The chemical problem at this site is to cover exposed hydrophobic side chains, mostly on helices, while satisfying the backbone groups and charges in the loops between them. The target is an antitoxin Xre/MbcA/ParS-like toxin-binding domain-containing protein from Burkholderiaceae, and the binder is a 94-residue minibinder. All structures and binding effects here are inferred by computation, not measured.

Target: MAKAHDSGKTPLSAQDEVPAEVMEALVALVQRMVAESGDPIGFDARQWLNRWLRGPVPALGGRLPVEFLHTPDGVVQITRILAGMQTGAYQ

Starting binder: SARVERLASLIAIFLEKVEKGEKLSGEELLDLGDPILQLLAMIDGKELKEVVKLVKKKAPGVSEKKIEKFVRQKIEEAKEFYLSFAEEEAAAAQ

Initially, the binder's second helix lies across the target's V34, F43, W48 and W52, and its fourth helix meets the target's A59, L60, F68 and I81. Every mutation is in the binder, and each round is made on, and compared with, the best design so far.

If K23H and E27F are made, the binder is predicted to bind much worse. Its K23 rested against the target's G38, and E27 against the target's F43. The variant cannot be placed reliably, so I cannot tell which ring is at fault.

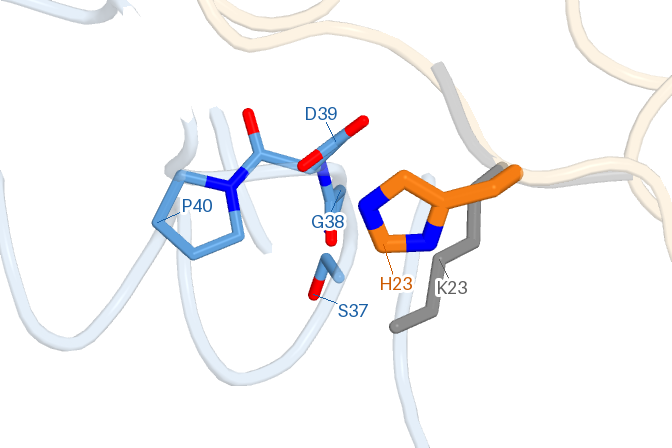
K23H, overlaid on the earlier pose near the target's G38 and D39, with the old side chain gray, the new one orange and target residues blue. Throughout, dashed lines are the polar contacts of just the one model drawn; the text goes by what most predictions agree on, which may be fewer bonds.

With I11V and F81V, the best design so far is far outperformed in the prediction, and both are kept. Position 11 has no steady target contact either way. Valine 81 meets the target's R80 and I81 just as phenylalanine did, while the binder's Y82 leaves the target's V57. A smaller side chain may let the helix seat better, though the contacts alone do not explain the gain.

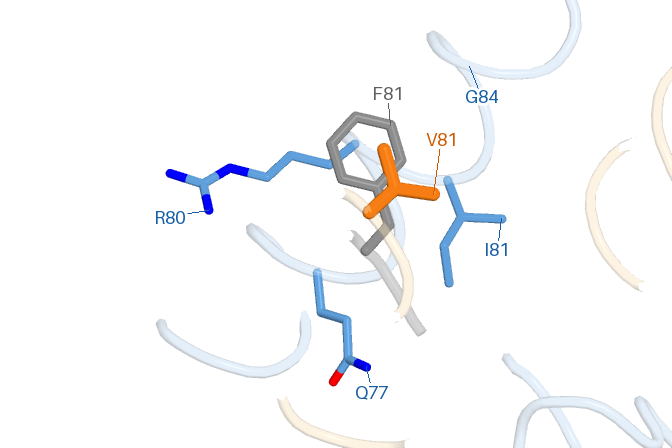
F81V beside the target's Q77, R80 and I81.

For F14L, Q38A and Y82F, predicted affinity is badly compromised, and no dependable pose remains. F14 touched the target's Y90, Q38 hydrogen-bonded to the backbone of its A59, and Y82 lay against its A59, L60 and I81. Removing a ring, an amide and a hydroxyl together leaves the cause open.

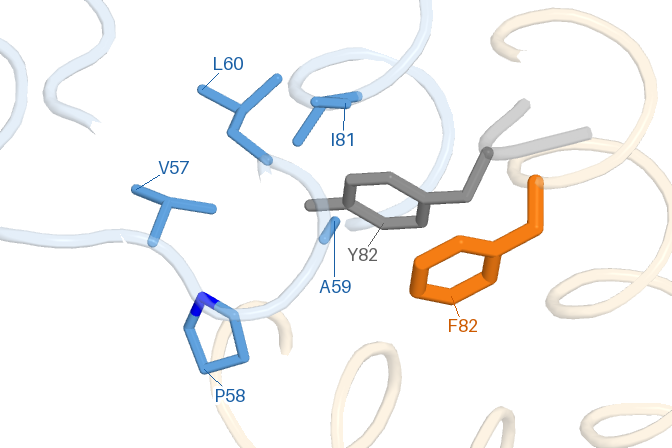
Y82F near the target's A59, L60 and I81.

If L37Y and K74R are introduced, binding is expected to improve, and both carry forward. Leucine 37 touched the target's I81 and G84; tyrosine rests on G84, where the absence of a side chain can suit a flat ring. Arginine 74 hydrogen-bonds to the backbone of the target's T87, whereas lysine reached G84. Either could be responsible.

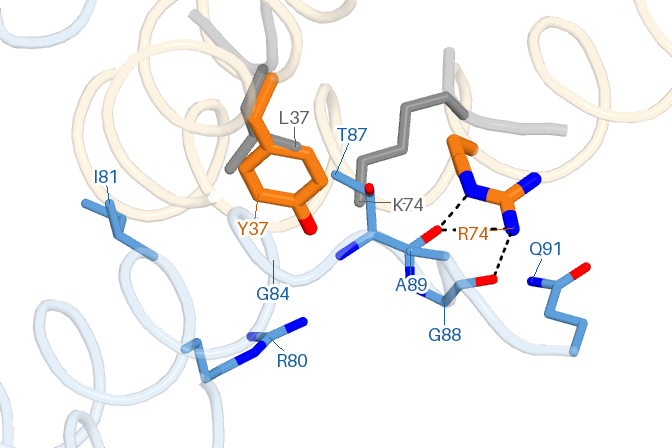
K74R and L37Y around the target's I81, G84 and T87.

With L30V, Q38V and E88A, the binder should bind much worse. Valine 30 keeps the target's F43 and W48 but no longer reaches its V34. Valine 38 loses the hydrogen bond to the target's A59, and alanine 88 gives up a marginal contact. New contacts from the binder's Y37 and F70 apparently do not compensate.

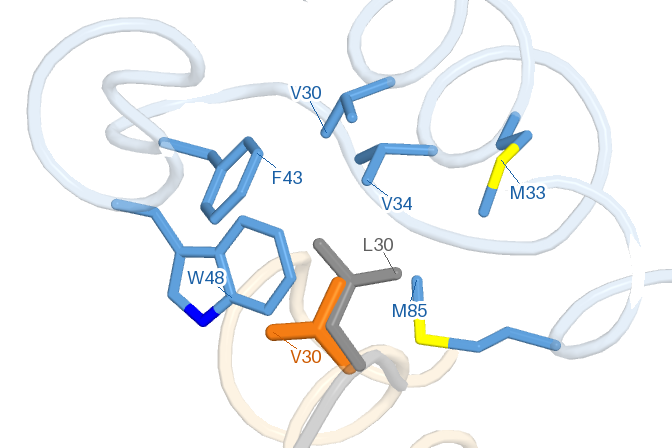
L30V among the target's V34, F43 and W48.

If G26D and Q38M go ahead, the best design so far remains by far the better predicted binder, and the variant's placement is uncertain. G26 made a backbone-to-backbone hydrogen bond with the target's D39, so aspartate may bring both crowding and charge repulsion. Methionine also lacks the amide Q38 offered to the target's A59.

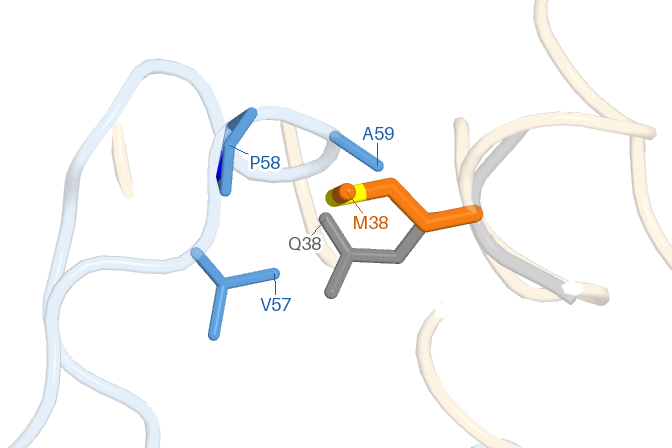
Q38M, overlaid on the earlier pose beside the target's V57, P58 and A59.

Computed affinity for F14Y, L29V and Y82W falls sharply, with no trustworthy pose. F14 had no steady target contact at this stage. Valine may be too short to replace L29 against the target's V34 and S37, or tryptophan too bulky to replace Y82 beside its L60 and I81.

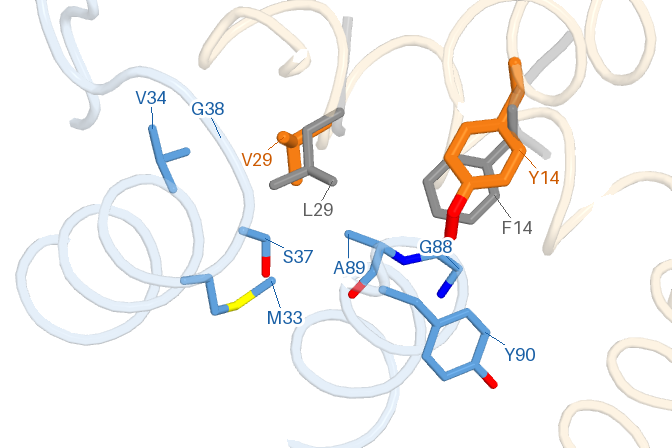
L29V and F14Y near the target's V34, S37 and Y90.

Introducing G26P and E80M is predicted to weaken binding greatly. Proline touches the target's V34 and F43 but has no backbone NH, and the bond to its D39 disappears. The binder's K23 and L24 lose their hold on that loop too, and L29 leaves the target's V34. Since E80 only grazed the target, I suspect the proline.

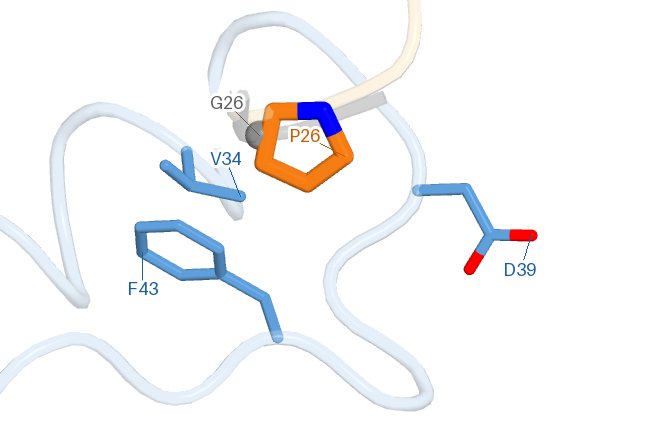
G26P with the target's V34, D39 and F43.

If Q38Y and S84L are made, the binder is expected to bind far worse, and no convincing complex forms. Both replace hydrogen-bonding side chains, Q38 to the target's A59 and S84 to its Q77. Leucine cannot make such a bond, but this pair does not separate the effects.

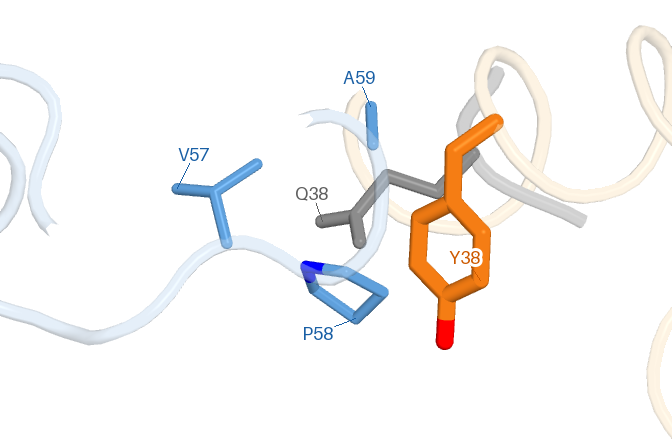
Q38Y beside the target's V57, P58 and A59.

Against G26M, D31A and F85L, the best design so far is predicted to win by a wide margin. The variant has no reliable pose, and each change could hurt: methionine adds bulk beside the target's D39, alanine cannot hydrogen-bond to its W48, and leucine offers less surface to its L60 and F68.

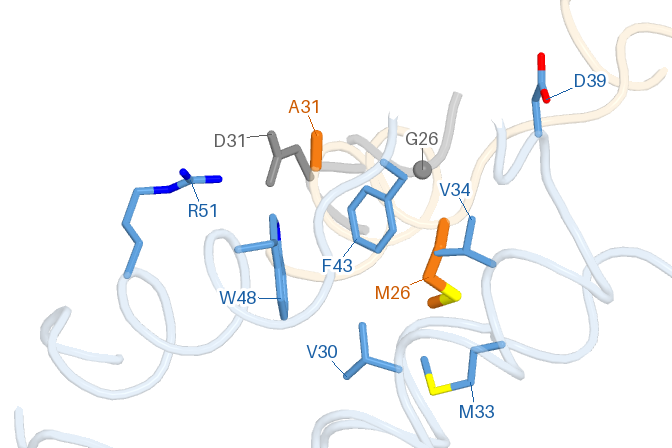
G26M and D31A, overlaid on the earlier pose near the target's D39, W48 and R51.

For L24N and G26L, modelled affinity is severely compromised and the pose is again uncertain. Both original residues bonded to the target's D39 through their backbones. The replacements retain those atoms, so the trouble may be crowding or altered local conformation.

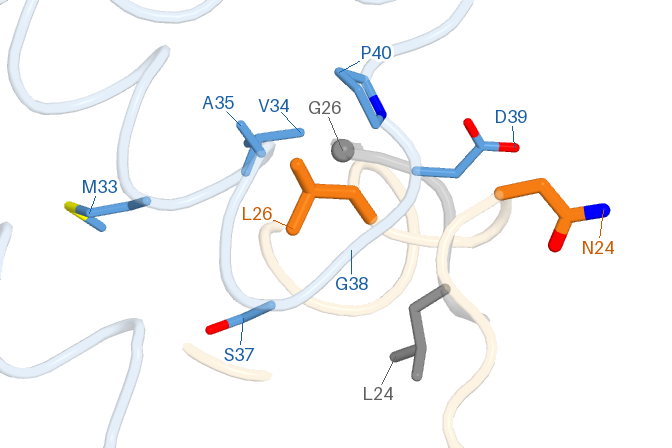
G26L and L24N, overlaid on the earlier pose along the target's S37, G38 and D39.

If L30I and Q73F are introduced, predicted binding weakens greatly. Position 73 has no steady target contact before or after. Isoleucine 30, like valine earlier, misses the target's V34, and the binder's D31 loses its bond to the target's W48. Branching close to the backbone seems a poor fit here.

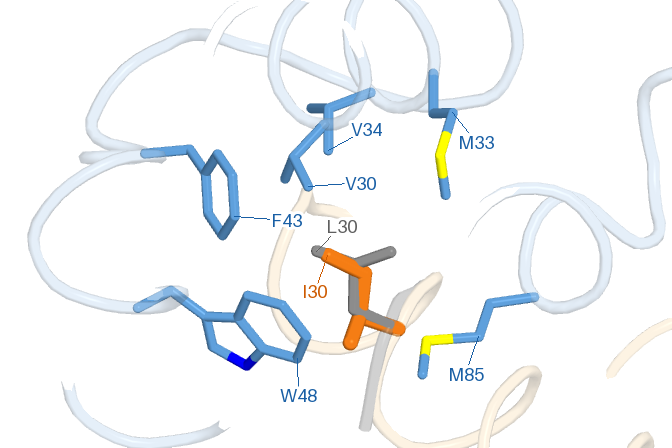
L30I among the target's V34, F43 and W48.

With K23H and Y82V, the binder should bind much worse, and it cannot be positioned with confidence. K23 lay along the target's G38 and D39, where its positive charge may help. Valine probably cannot span the target's A59, L60 and I81 as tyrosine did.

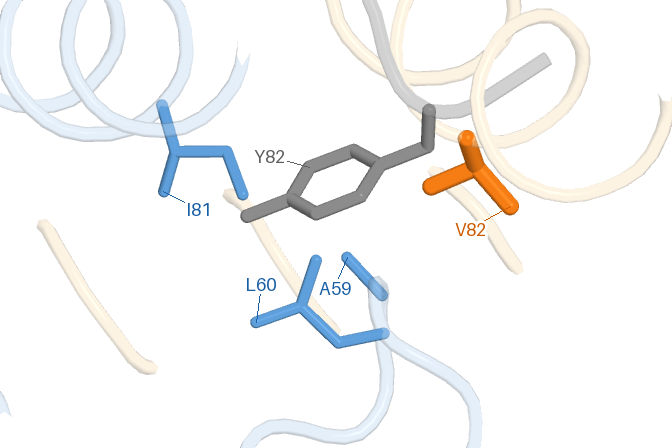
Y82V facing the target's A59, L60 and I81.

If E27D, L29A and Y37N go ahead, the best design so far stays well ahead in predicted binding. Aspartate 27 keeps the target's F43 and gains a salt bridge to its R51, and asparagine 37 bonds to its G84 backbone. However, alanine 29 abandons the target's V34 and S37, and K23 slips off its G38. The new polar bonds seem not to repay the lost packing.

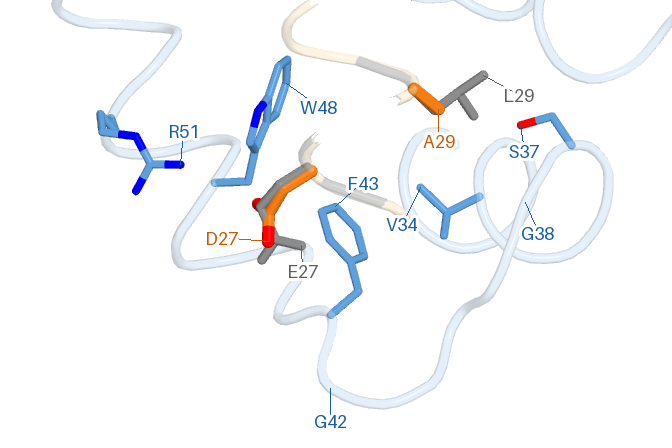
L29A and E27D near the target's V34, F43 and R51.

For F14Y, Q38Y and F70L, predicted affinity is improved, and all three are kept. The new hydroxyl at 14 reaches the backbone of the target's G88. Tyrosine 38 trades the bond to the target's A59 for ring contact with its V57 and P58. Leucine 70 drops a marginal contact, and the binder's Y37 gains the target's I81. Both new tyrosines appeared in earlier losses, so their effect evidently depends on the accompanying mutations.

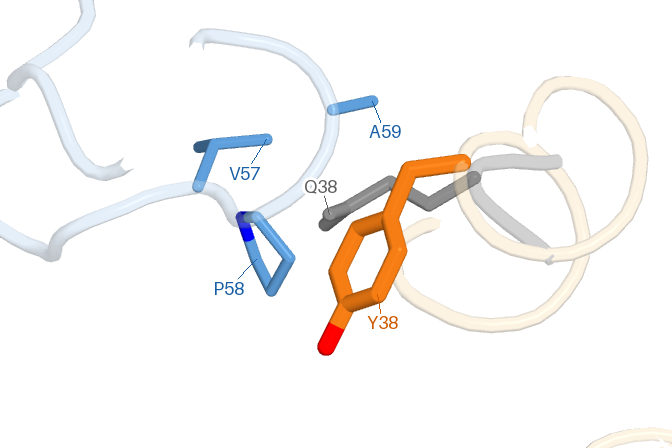
Q38Y against the target's V57, P58 and A59.

Introducing Y37L and Y82F is expected to weaken binding substantially. Leucine 37 loses the target's I81 and G84, and phenylalanine 82 retains only its A59. Contacts with the target's W52, V57 and Y90 also go, despite new ones with its M85 and Q77, suggesting that the whole binder shifts.

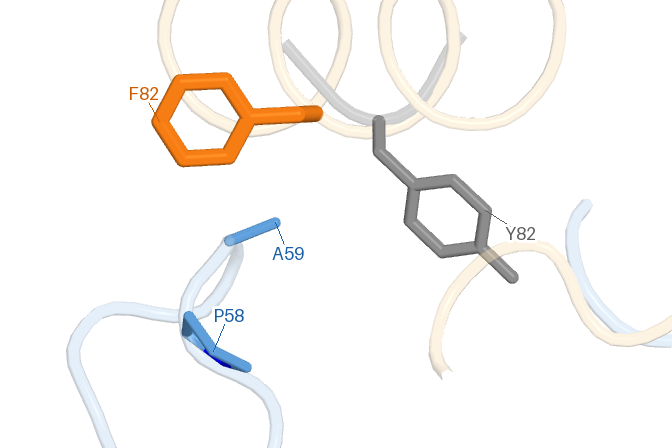
Y82F near the target's P58 and A59, with the old binder overlaid on the new pose.

If E27N and Y38Q are made, the binder is predicted to bind about equally well, and neither is adopted. Asparagine 27 still touches the target's F43. Glutamine 38 restores the bond to its A59, while packing against its W52, P58 and Y90 thins. Position 38 appears to accept either solution.

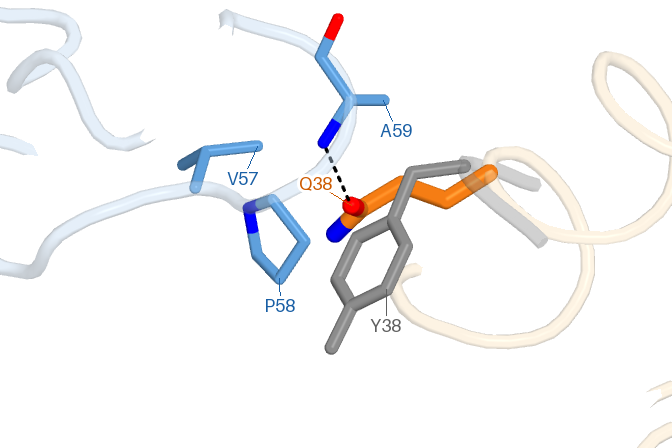
Y38Q beside the target's V57, P58 and A59.

Against L30A, M42K and R74Y, the best design so far is much the stronger predicted binder, and the variant has no credible pose. Alanine strips most of the side chain that met the target's V34, F43 and W48, lysine puts charge by its P58 and A59, and tyrosine replaces the arginine bonded to its G84 backbone. Any could contribute.

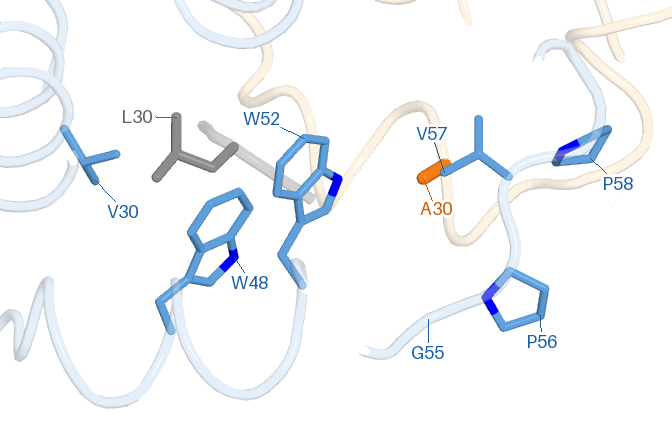
L30A, overlaid on the earlier pose with the target's V30, W48 and W52.

The best design overall carries I11V, F14Y, L37Y, Q38Y, F70L, K74R and F81V. It is predicted to bind far better than the start, with a confidently modelled interface.

Final binder: SARVERLASLVAIYLEKVEKGEKLSGEELLDLGDPIYYLLAMIDGKELKEVVKLVKKKAPGVSEKKIEKLVRQRIEEAKEVYLSFAEEEAAAAQ

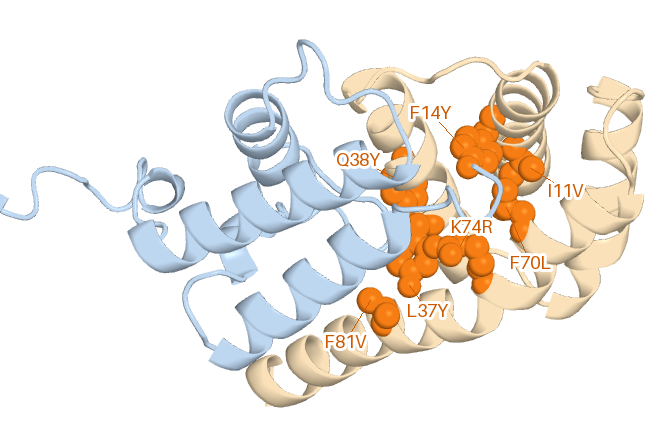
The final complex, with the target pale blue, the binder pale orange and side chains that differ from the start as orange spheres.

What the predictions favor, bearing in mind that no mutation was tested alone, is close hydrophobic packing edged by hydrogen bonds. The binder's G26 and L24 hold the target's D39 backbone, L29 covers its V34, and L30 spans its V34, F43 and W48. Aspartates 31 and 34 bond to the target's W48 and W52. Around the target's I81, the favored binder has tyrosines at 37 and 82, a compact valine at 81 and phenylalanine at 85. Toward the edges, its Y14 and R74 reach the target's backbone, its S84 offers a hydroxyl to the target's Q77, and position 38 takes tyrosine or glutamine.

The predictions argue against replacing the binder's glycine 26, shortening or β-branching its leucines 29 and 30, or exchanging its tyrosine 82, since every variant that did so fared far worse.